A site that mixes nonpolar and acidic side chains poses an awkward chemical problem: a binder has to cover the alanines, leucines and isoleucines without leaving the neighboring carboxylates short of water or a polar partner. The target here was such a surface, on a DUF4259 domain-containing protein from Chlorobiales, and the binder was a 73-residue miniprotein built around two helices. All structures and binding outcomes described here were predicted by computation, and none was measured.

Target sequence: MGIWGSDIFENDAAAAAKAIFDDALSEGLSVADATKRVREELDAIAQDESVAAVIHIALAALQLENKSLQPDIKSEVINIIKSGKSLSHWADLGEVNLTQRKQVLSVLGASLSA

Starting binder sequence: VSESEREEERIYRLAILLIALRRFRRRYRRYIRNQARAGDDSPEARAARERSERNFRESLRPLLRAIREVLEA

Computed backbone of the complex, before any changes:
Amino acid sequence: MGIWGSDIFENDAAAAAKAIFDDALSEGLSVADATKRVREELDAIAQDESVAAVIHIALAALQLENKSLQPDIKSEVINIIKSGKSLSHWADLGEVNLTQRKQVLSVLGASLSA
Amino acid sequence: VSESEREEERIYRLAILLIALRRFRRRYRRYIRNQARAGDDSPEARAARERSERNFRESLRPLLRAIREVLEA
Repeated sequence: MGIWGSDIFENDAAAAAKAIFDDALSEGLSVADATKRVREELDAIAQDESVAAVIHIALAALQLENKSLQPDIKSEVINIIKSGKSLSHWADLGEVNLTQRKQVLSVLGASLSA
Repeated sequence: VSESEREEERIYRLAILLIALRRFRRRYRRYIRNQARAGDDSPEARAARERSERNFRESLRPLLRAIREVLEA
């Protein structure tokens, strides 16, 4: 997985999710249908559980930005943040990257719970 | 790194490339459609041509990055 930073969309899986989601909205799809489109198009890479976790984090952020956070996405991503399931990719880059990613996800988790 | 892990990385990079290519193709089609209306110089048509051109150009960099990632695998 390509990573160029610790922010939510600074990796290629999350960037792909954003691109598909934004294109779906521009086609007139609802937030719910845009989310479904992302899951369908990224299914092949989502077979890796840690990549799937990154995609779900991205979907929660996208839904929140569009003021349409779905309860199932919210619950799943809160559990992903608590478990640290997605963090291995940043841990492999080093302690600075891991700490920065944890900070980003802590902020997202607070926003999801608000 | 095992051969299985290298193969999985190649498959992943190819999937990212296919996604970037699909987006590029969609934006190219919109760009060409708006250029076919170049005789219409209304403000709305001009704005649509400019917007589609910008969106098409912006789709190129992610595609080029995805190609480079595949070639480096």

In the starting model, the binder's first helix supplied nearly the whole interface. Its Tyr12 lay against the target's Met1, Asp12 and Ile45 and hydrogen-bonded to Asp12. Binder Ile16 also touched Asp12, while binder Ile19 met the target's Ala16, Ile20 and Leu42. Farther along the helix, arginines formed salt bridges with the target's acids: Arg22 with Glu41, Arg23, Arg26 and Arg27 with Asp23, and Arg30 with Glu27. From the second helix, Arg65 rested on target Trp4. This design served as the first template, meaning the best design so far, on which each variant was built and against which it was judged.

The first variant, D41R, left predicted binding essentially unchanged. Binder position 41 lies in a loop, and neither Asp nor Arg held a lasting contact with the target there. Elsewhere, binder Ile19 lost touch with target Ile20 and binder Arg22 lost its salt bridge to target Glu41, at no evident cost. The template was kept.

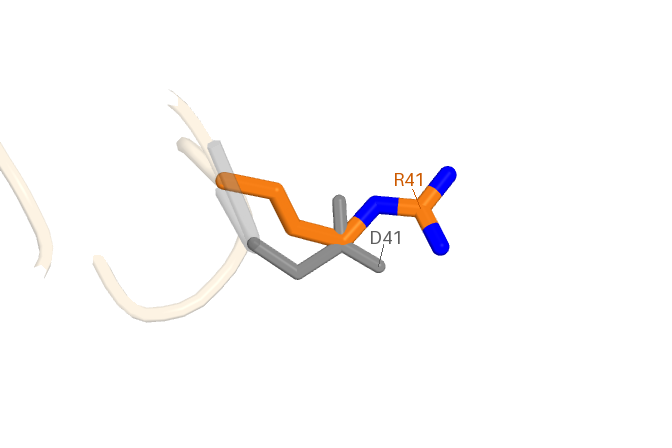
D41R, with the old binder laid onto the new pose and no target residue near enough to draw; in the close-ups the old side chain is gray, the new one orange and target residues blue. Throughout, dashed lines are the polar contacts of just the one model drawn; some don't hold up in repeat predictions, and the text doesn't count them.

E9D was predicted to be tolerated, without displacing the template. The swap shortened an acidic side chain on the binder's first helix by one methylene, and both versions only grazed target Met1. The bridge from binder Arg22 to target Glu41 disappeared again, suggesting that little depended on that pair.

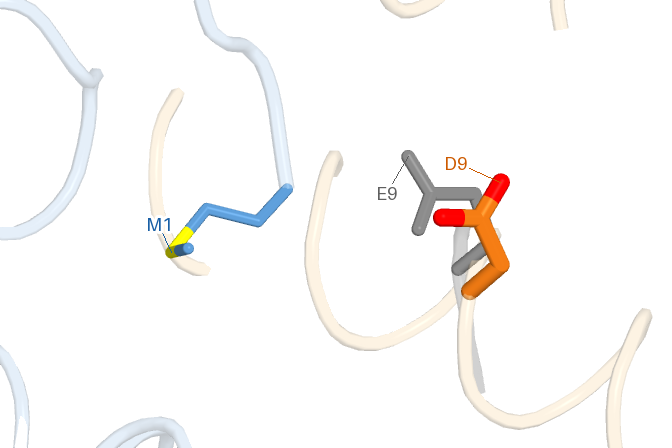
The E9D swap beside target Met1.

With R13N/P62A, predicted binding was greatly reduced, and the variant was discarded. Neither Arg13 on the binder's first helix nor Pro62 on its second had been in steady contact with the target, yet the variant could not be placed on the target with confidence. The contacts did not explain this. Asparagine favors helices less than arginine does, and removing a proline changes backbone preferences, so an effect on the binder's shape was possible, but neither swap was tested alone.

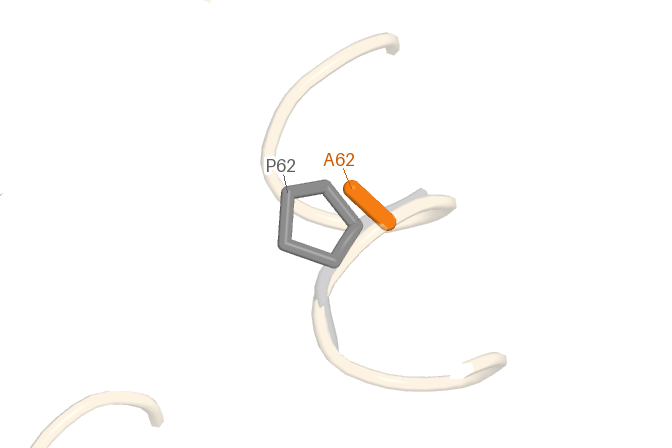
P62A, with the variant laid onto the earlier design's pose and no target residue within drawing range.

A15Q ranked higher and became the template. On the binder's first helix, Ala15 had scarcely reached target Ile45, whereas Gln15 lay against both Ala44 and Ile45. The longer side chain probably helped by covering nonpolar surface with its methylenes, while its amide could remain near water. The gain came even though binder Ile19 parted from target Ile20 and binder Arg65 from target Trp4.

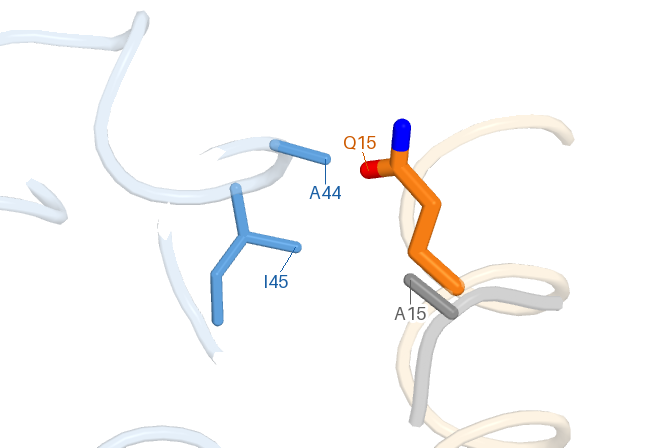
A15Q alongside target Ala44 and Ile45.

The next variant, E8A/I16M, improved predicted binding, and both swaps were carried forward. Binder position 8 stayed clear of the target as either Glu or Ala. Two turns along the same helix, Met16 kept the contact that Ile16 had made with target Asp12 and also reached Ile45. Binder Ile19 now touched Ile45 too, and binder Arg30 lay against target Glu27, although binder Arg26 came near the like charge of target Arg37. Flexible, unbranched methionine may have allowed closer packing around Ile45. However, alanine favors helices and its introduction removed a negative charge facing an acidic target, so the credit could not be assigned to either swap.

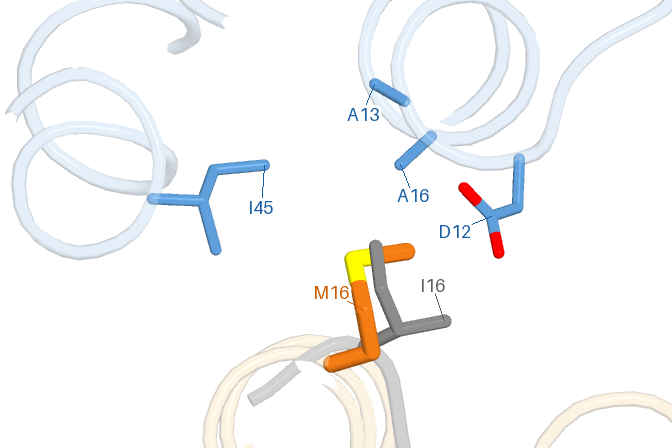
I16M with target Asp12, Ala13, Ala16 and Ile45.

I19F/R30H was predicted to be severely damaging and was dropped. In the template, binder Ile19 sat against the target's Leu42 and Ile45; Phe19 instead lay against Ala16 and Ile20. Farther along the first helix, His30 lost the contact that Arg30 had made with target Glu27. The rigid phenyl ring may have fitted poorly beside Leu42 and Ile45, and histidine, shorter than arginine and mostly neutral, is a weaker partner for a carboxylate. Either change, or both, could have caused the drop.

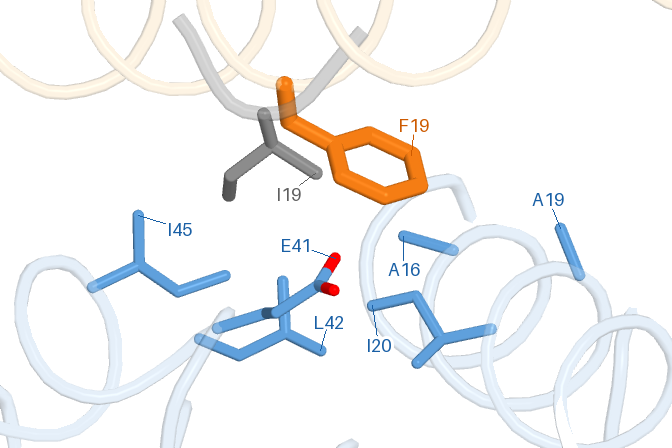
I19F among target Ala16, Ala19, Ile20, Glu41, Leu42 and Ile45.

R23I ranked far higher and took over as the template. Arg23, on the binder's first helix, had touched target Ala19 and formed a salt bridge with Asp23. Ile23 gave up that bridge and nestled against the target's Ala16, Ala19 and Ile20. Those three residues make a nonpolar patch on a helix, and a compact hydrocarbon side chain apparently suited it much better than a long, charged one. Target Asp23 still had a partner in binder Arg27, which now lay more closely against it, and binder Arg65 returned to target Trp4.

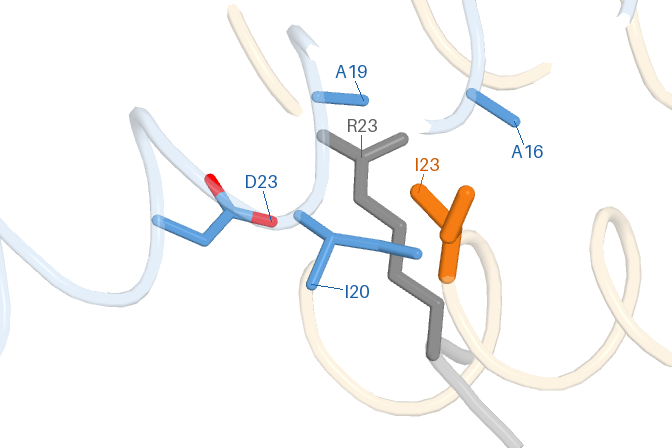
R23I facing target Ala16, Ala19, Ile20 and Asp23.

Predicted binding was about the same after E44A, so the template stood. This position on the binder's second helix had no persistent target contact before or after the swap, and removing its charge made no evident difference.

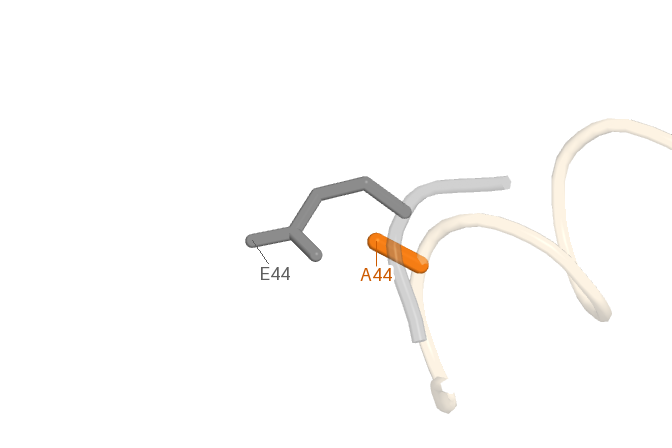
E44A, with no target residue close enough to show.

Y28L ranked level with the template and was not adopted. Although position 28 belongs to the binder's first helix, neither the aromatic ring nor the leucine engaged the target. Binder Arg26 gained a contact with target Asp23, to no clear benefit.

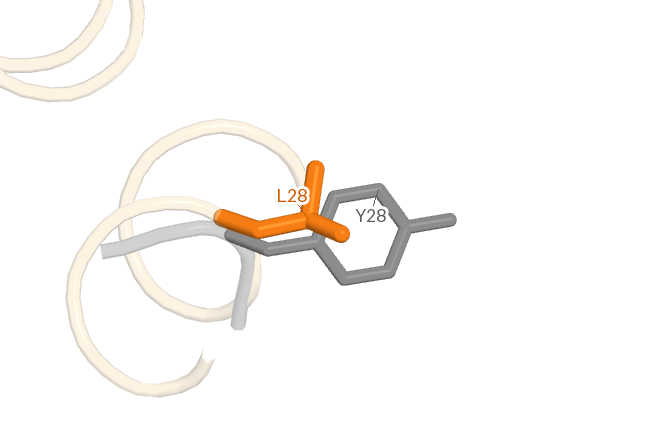
Y28L, shown without target residues because none lies nearby.

I23Y reduced predicted binding, and Ile23 was retained. Binder Tyr23 still touched target Ala19 and Ile20, but it lost Ala16 and extended toward Asp23. Binder Arg26 and Arg30 both gained salt bridges to Asp23, while binder Arg65 left target Trp4. The extra ion pairs evidently did not compensate. Of the three residues tried at position 23, only isoleucine covered target Ala16 together with Ala19 and Ile20, which suggested that a snug fit to this patch mattered more than size.

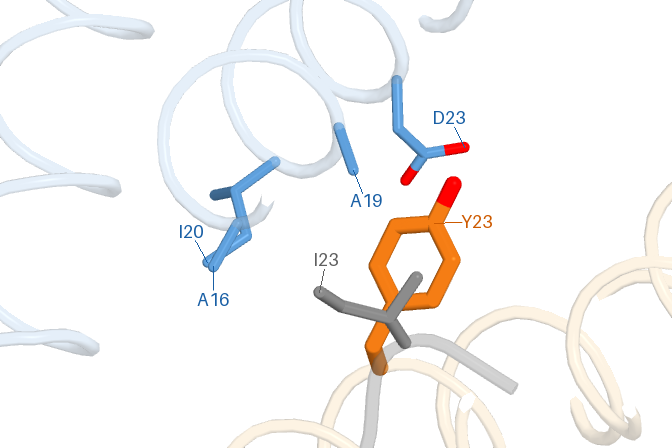
I23Y with target Ala16, Ala19, Ile20 and Asp23.

L60R was predicted to be tolerated, and the template stayed as it was. Neither leucine nor arginine at this position on the binder's second helix settled against the target, so the added positive charge found no acidic partner there.

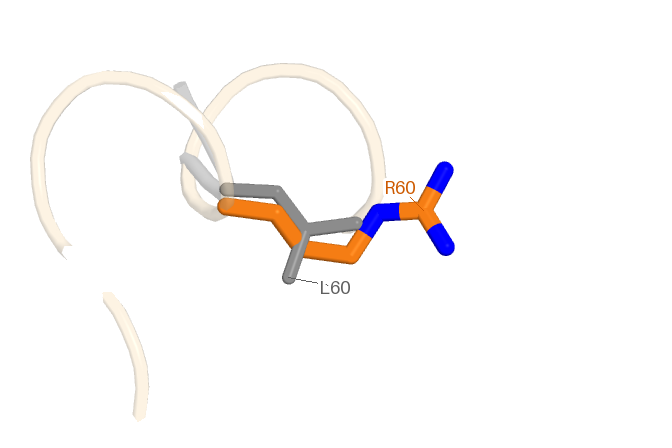
L60R, too far from the target for any of its residues to be drawn.

For E69N, predicted binding was largely unchanged. Glu69, on the binder's second helix, had sat near target Asp12, placing two negative charges close together. Asn69 removed that pairing and formed no steady contact of its own. Any repulsion was presumably mild, perhaps screened by water, and Glu69 remained in the template.

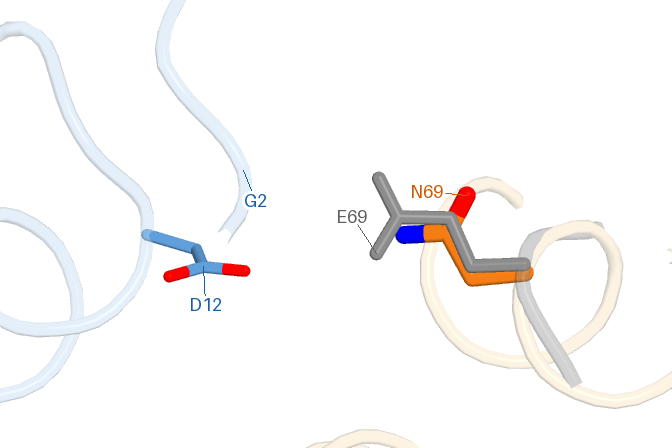
E69N near target Gly2 and Asp12.

I32Q ranked neither higher nor lower to any clear degree and was set aside. The swap made a nonpolar position on the binder's first helix polar, but both side chains stayed out of the interface.

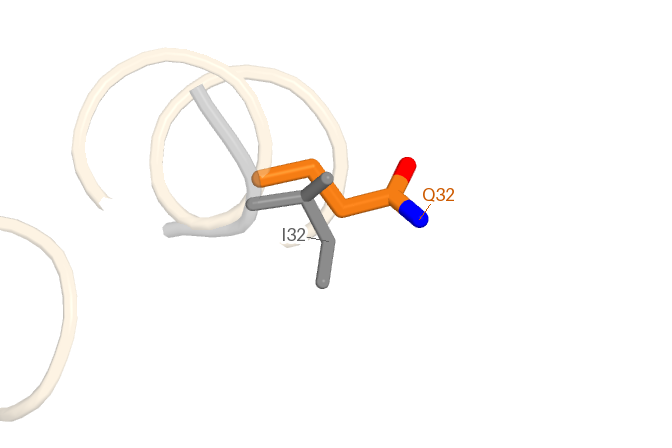
I32Q, with no target residue near enough to appear.

R27Y was predicted to be damaging, so the template kept its arginine. Binder Arg27 had both lain against target Asp23 and formed a salt bridge with it. Tyr27 preserved the packing and added a hydrogen bond to the backbone of target Ala19, but a neutral phenol could not supply the ion pair. Binder Arg30 picked up a bridge to Asp23 without rescuing the variant. The likely reading was that this carboxylate was best served by a positive charge delivered from position 27.

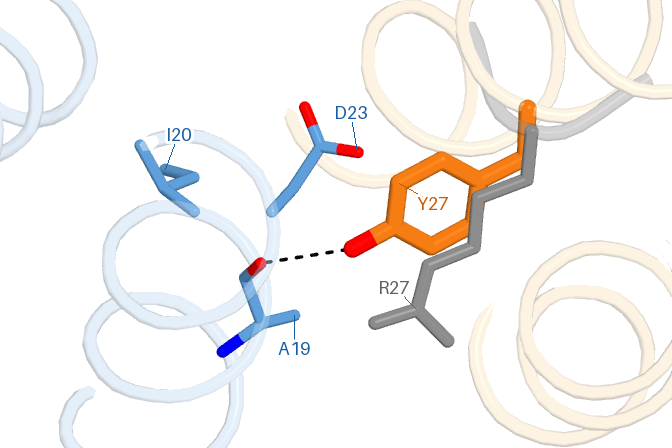
R27Y next to target Ala19, Ile20 and Asp23.

Q15I/A47R left predicted binding much as it was, and neither swap was taken forward. Binder Ile15 covered the same target residues as Gln15, namely Ala44 and Ile45, although binder Ile19 lost its own contact with Ile45. Position 47, on the binder's second helix, did not engage the target as Ala or Arg. Allowing for that second swap, the result suggested that position 15 needed more reach than alanine offered, with no particular requirement for an amide.

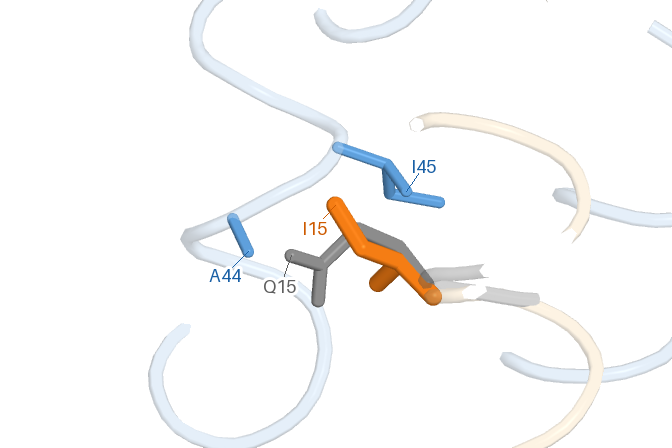
Q15I against target Ala44 and Ile45.

E5A/R10H was predicted to be tolerated but brought no gain, and the template was retained. The swaps replaced one acidic and one basic residue early in the binder's first helix, where neither the old nor the new side chains made a stable contact with the target.

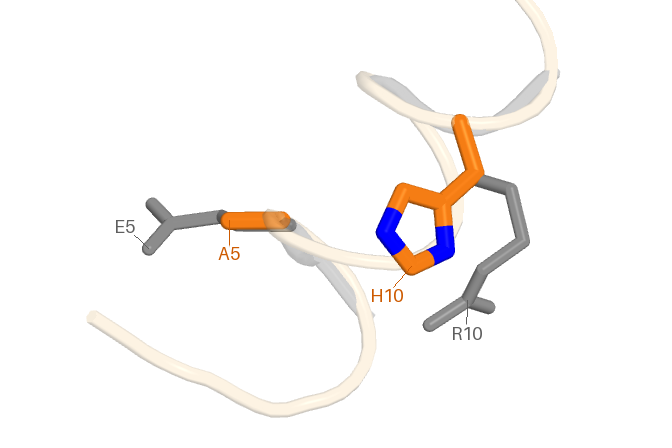
E5A/R10H, with no target residue in range.

The best design overall was the template carrying E8A/A15Q/I16M/R23I. It ranked far higher than the starting binder, and its interface was predicted with confidence.

Final binder sequence: VSESEREAERIYRLQMLLIALRIFRRRYRRYIRNQARAGDDSPEARAARERSERNFRESLRPLLRAIREVLEA

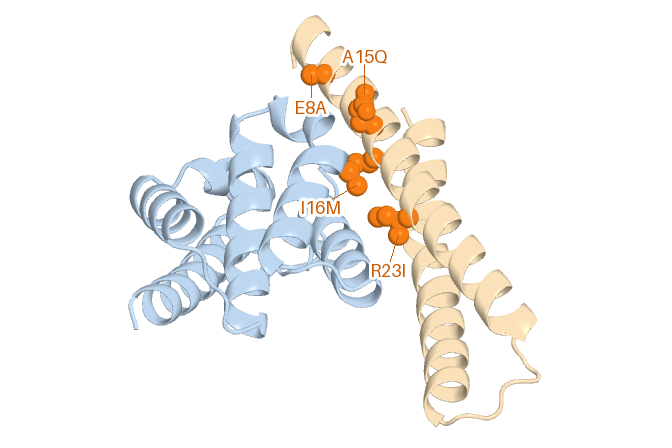
The whole final complex, with the target pale blue, the binder pale orange and the side chains that differ from the start as orange spheres.

The predictions favored a binder whose first helix covered two neighboring nonpolar patches on this target. Around target Ile45, they favored a side chain longer than alanine at binder position 15, with Gln or Ile serving. Binder Met16 and Ile19 completed that group, the latter also meeting target Leu42, though both were judged only in paired swaps. Binder Tyr12, never varied, lay against the target's Met1, Asp12, Ile45 and Val51 and hydrogen-bonded to Asp12. Over the target's Ala16, Ala19 and Ile20, the preference was for a compact, branched aliphatic residue at binder position 23, where Ile gave the largest predicted gain.

Beside these patches, the predictions favored arginine at binder position 27, paired with target Asp23. The final model also placed binder Arg22 and Arg26 at target Glu41, Arg30 at Glu27 and Arg65 on Trp4, though none was swapped on its own. The choices to avoid were Arg or Tyr at binder position 23, Tyr at 27, and the combinations I19F/R30H and R13N/P62A. Most swaps away from the interface made little difference, and additional salt bridges did not make up for poorer coverage of the nonpolar surface.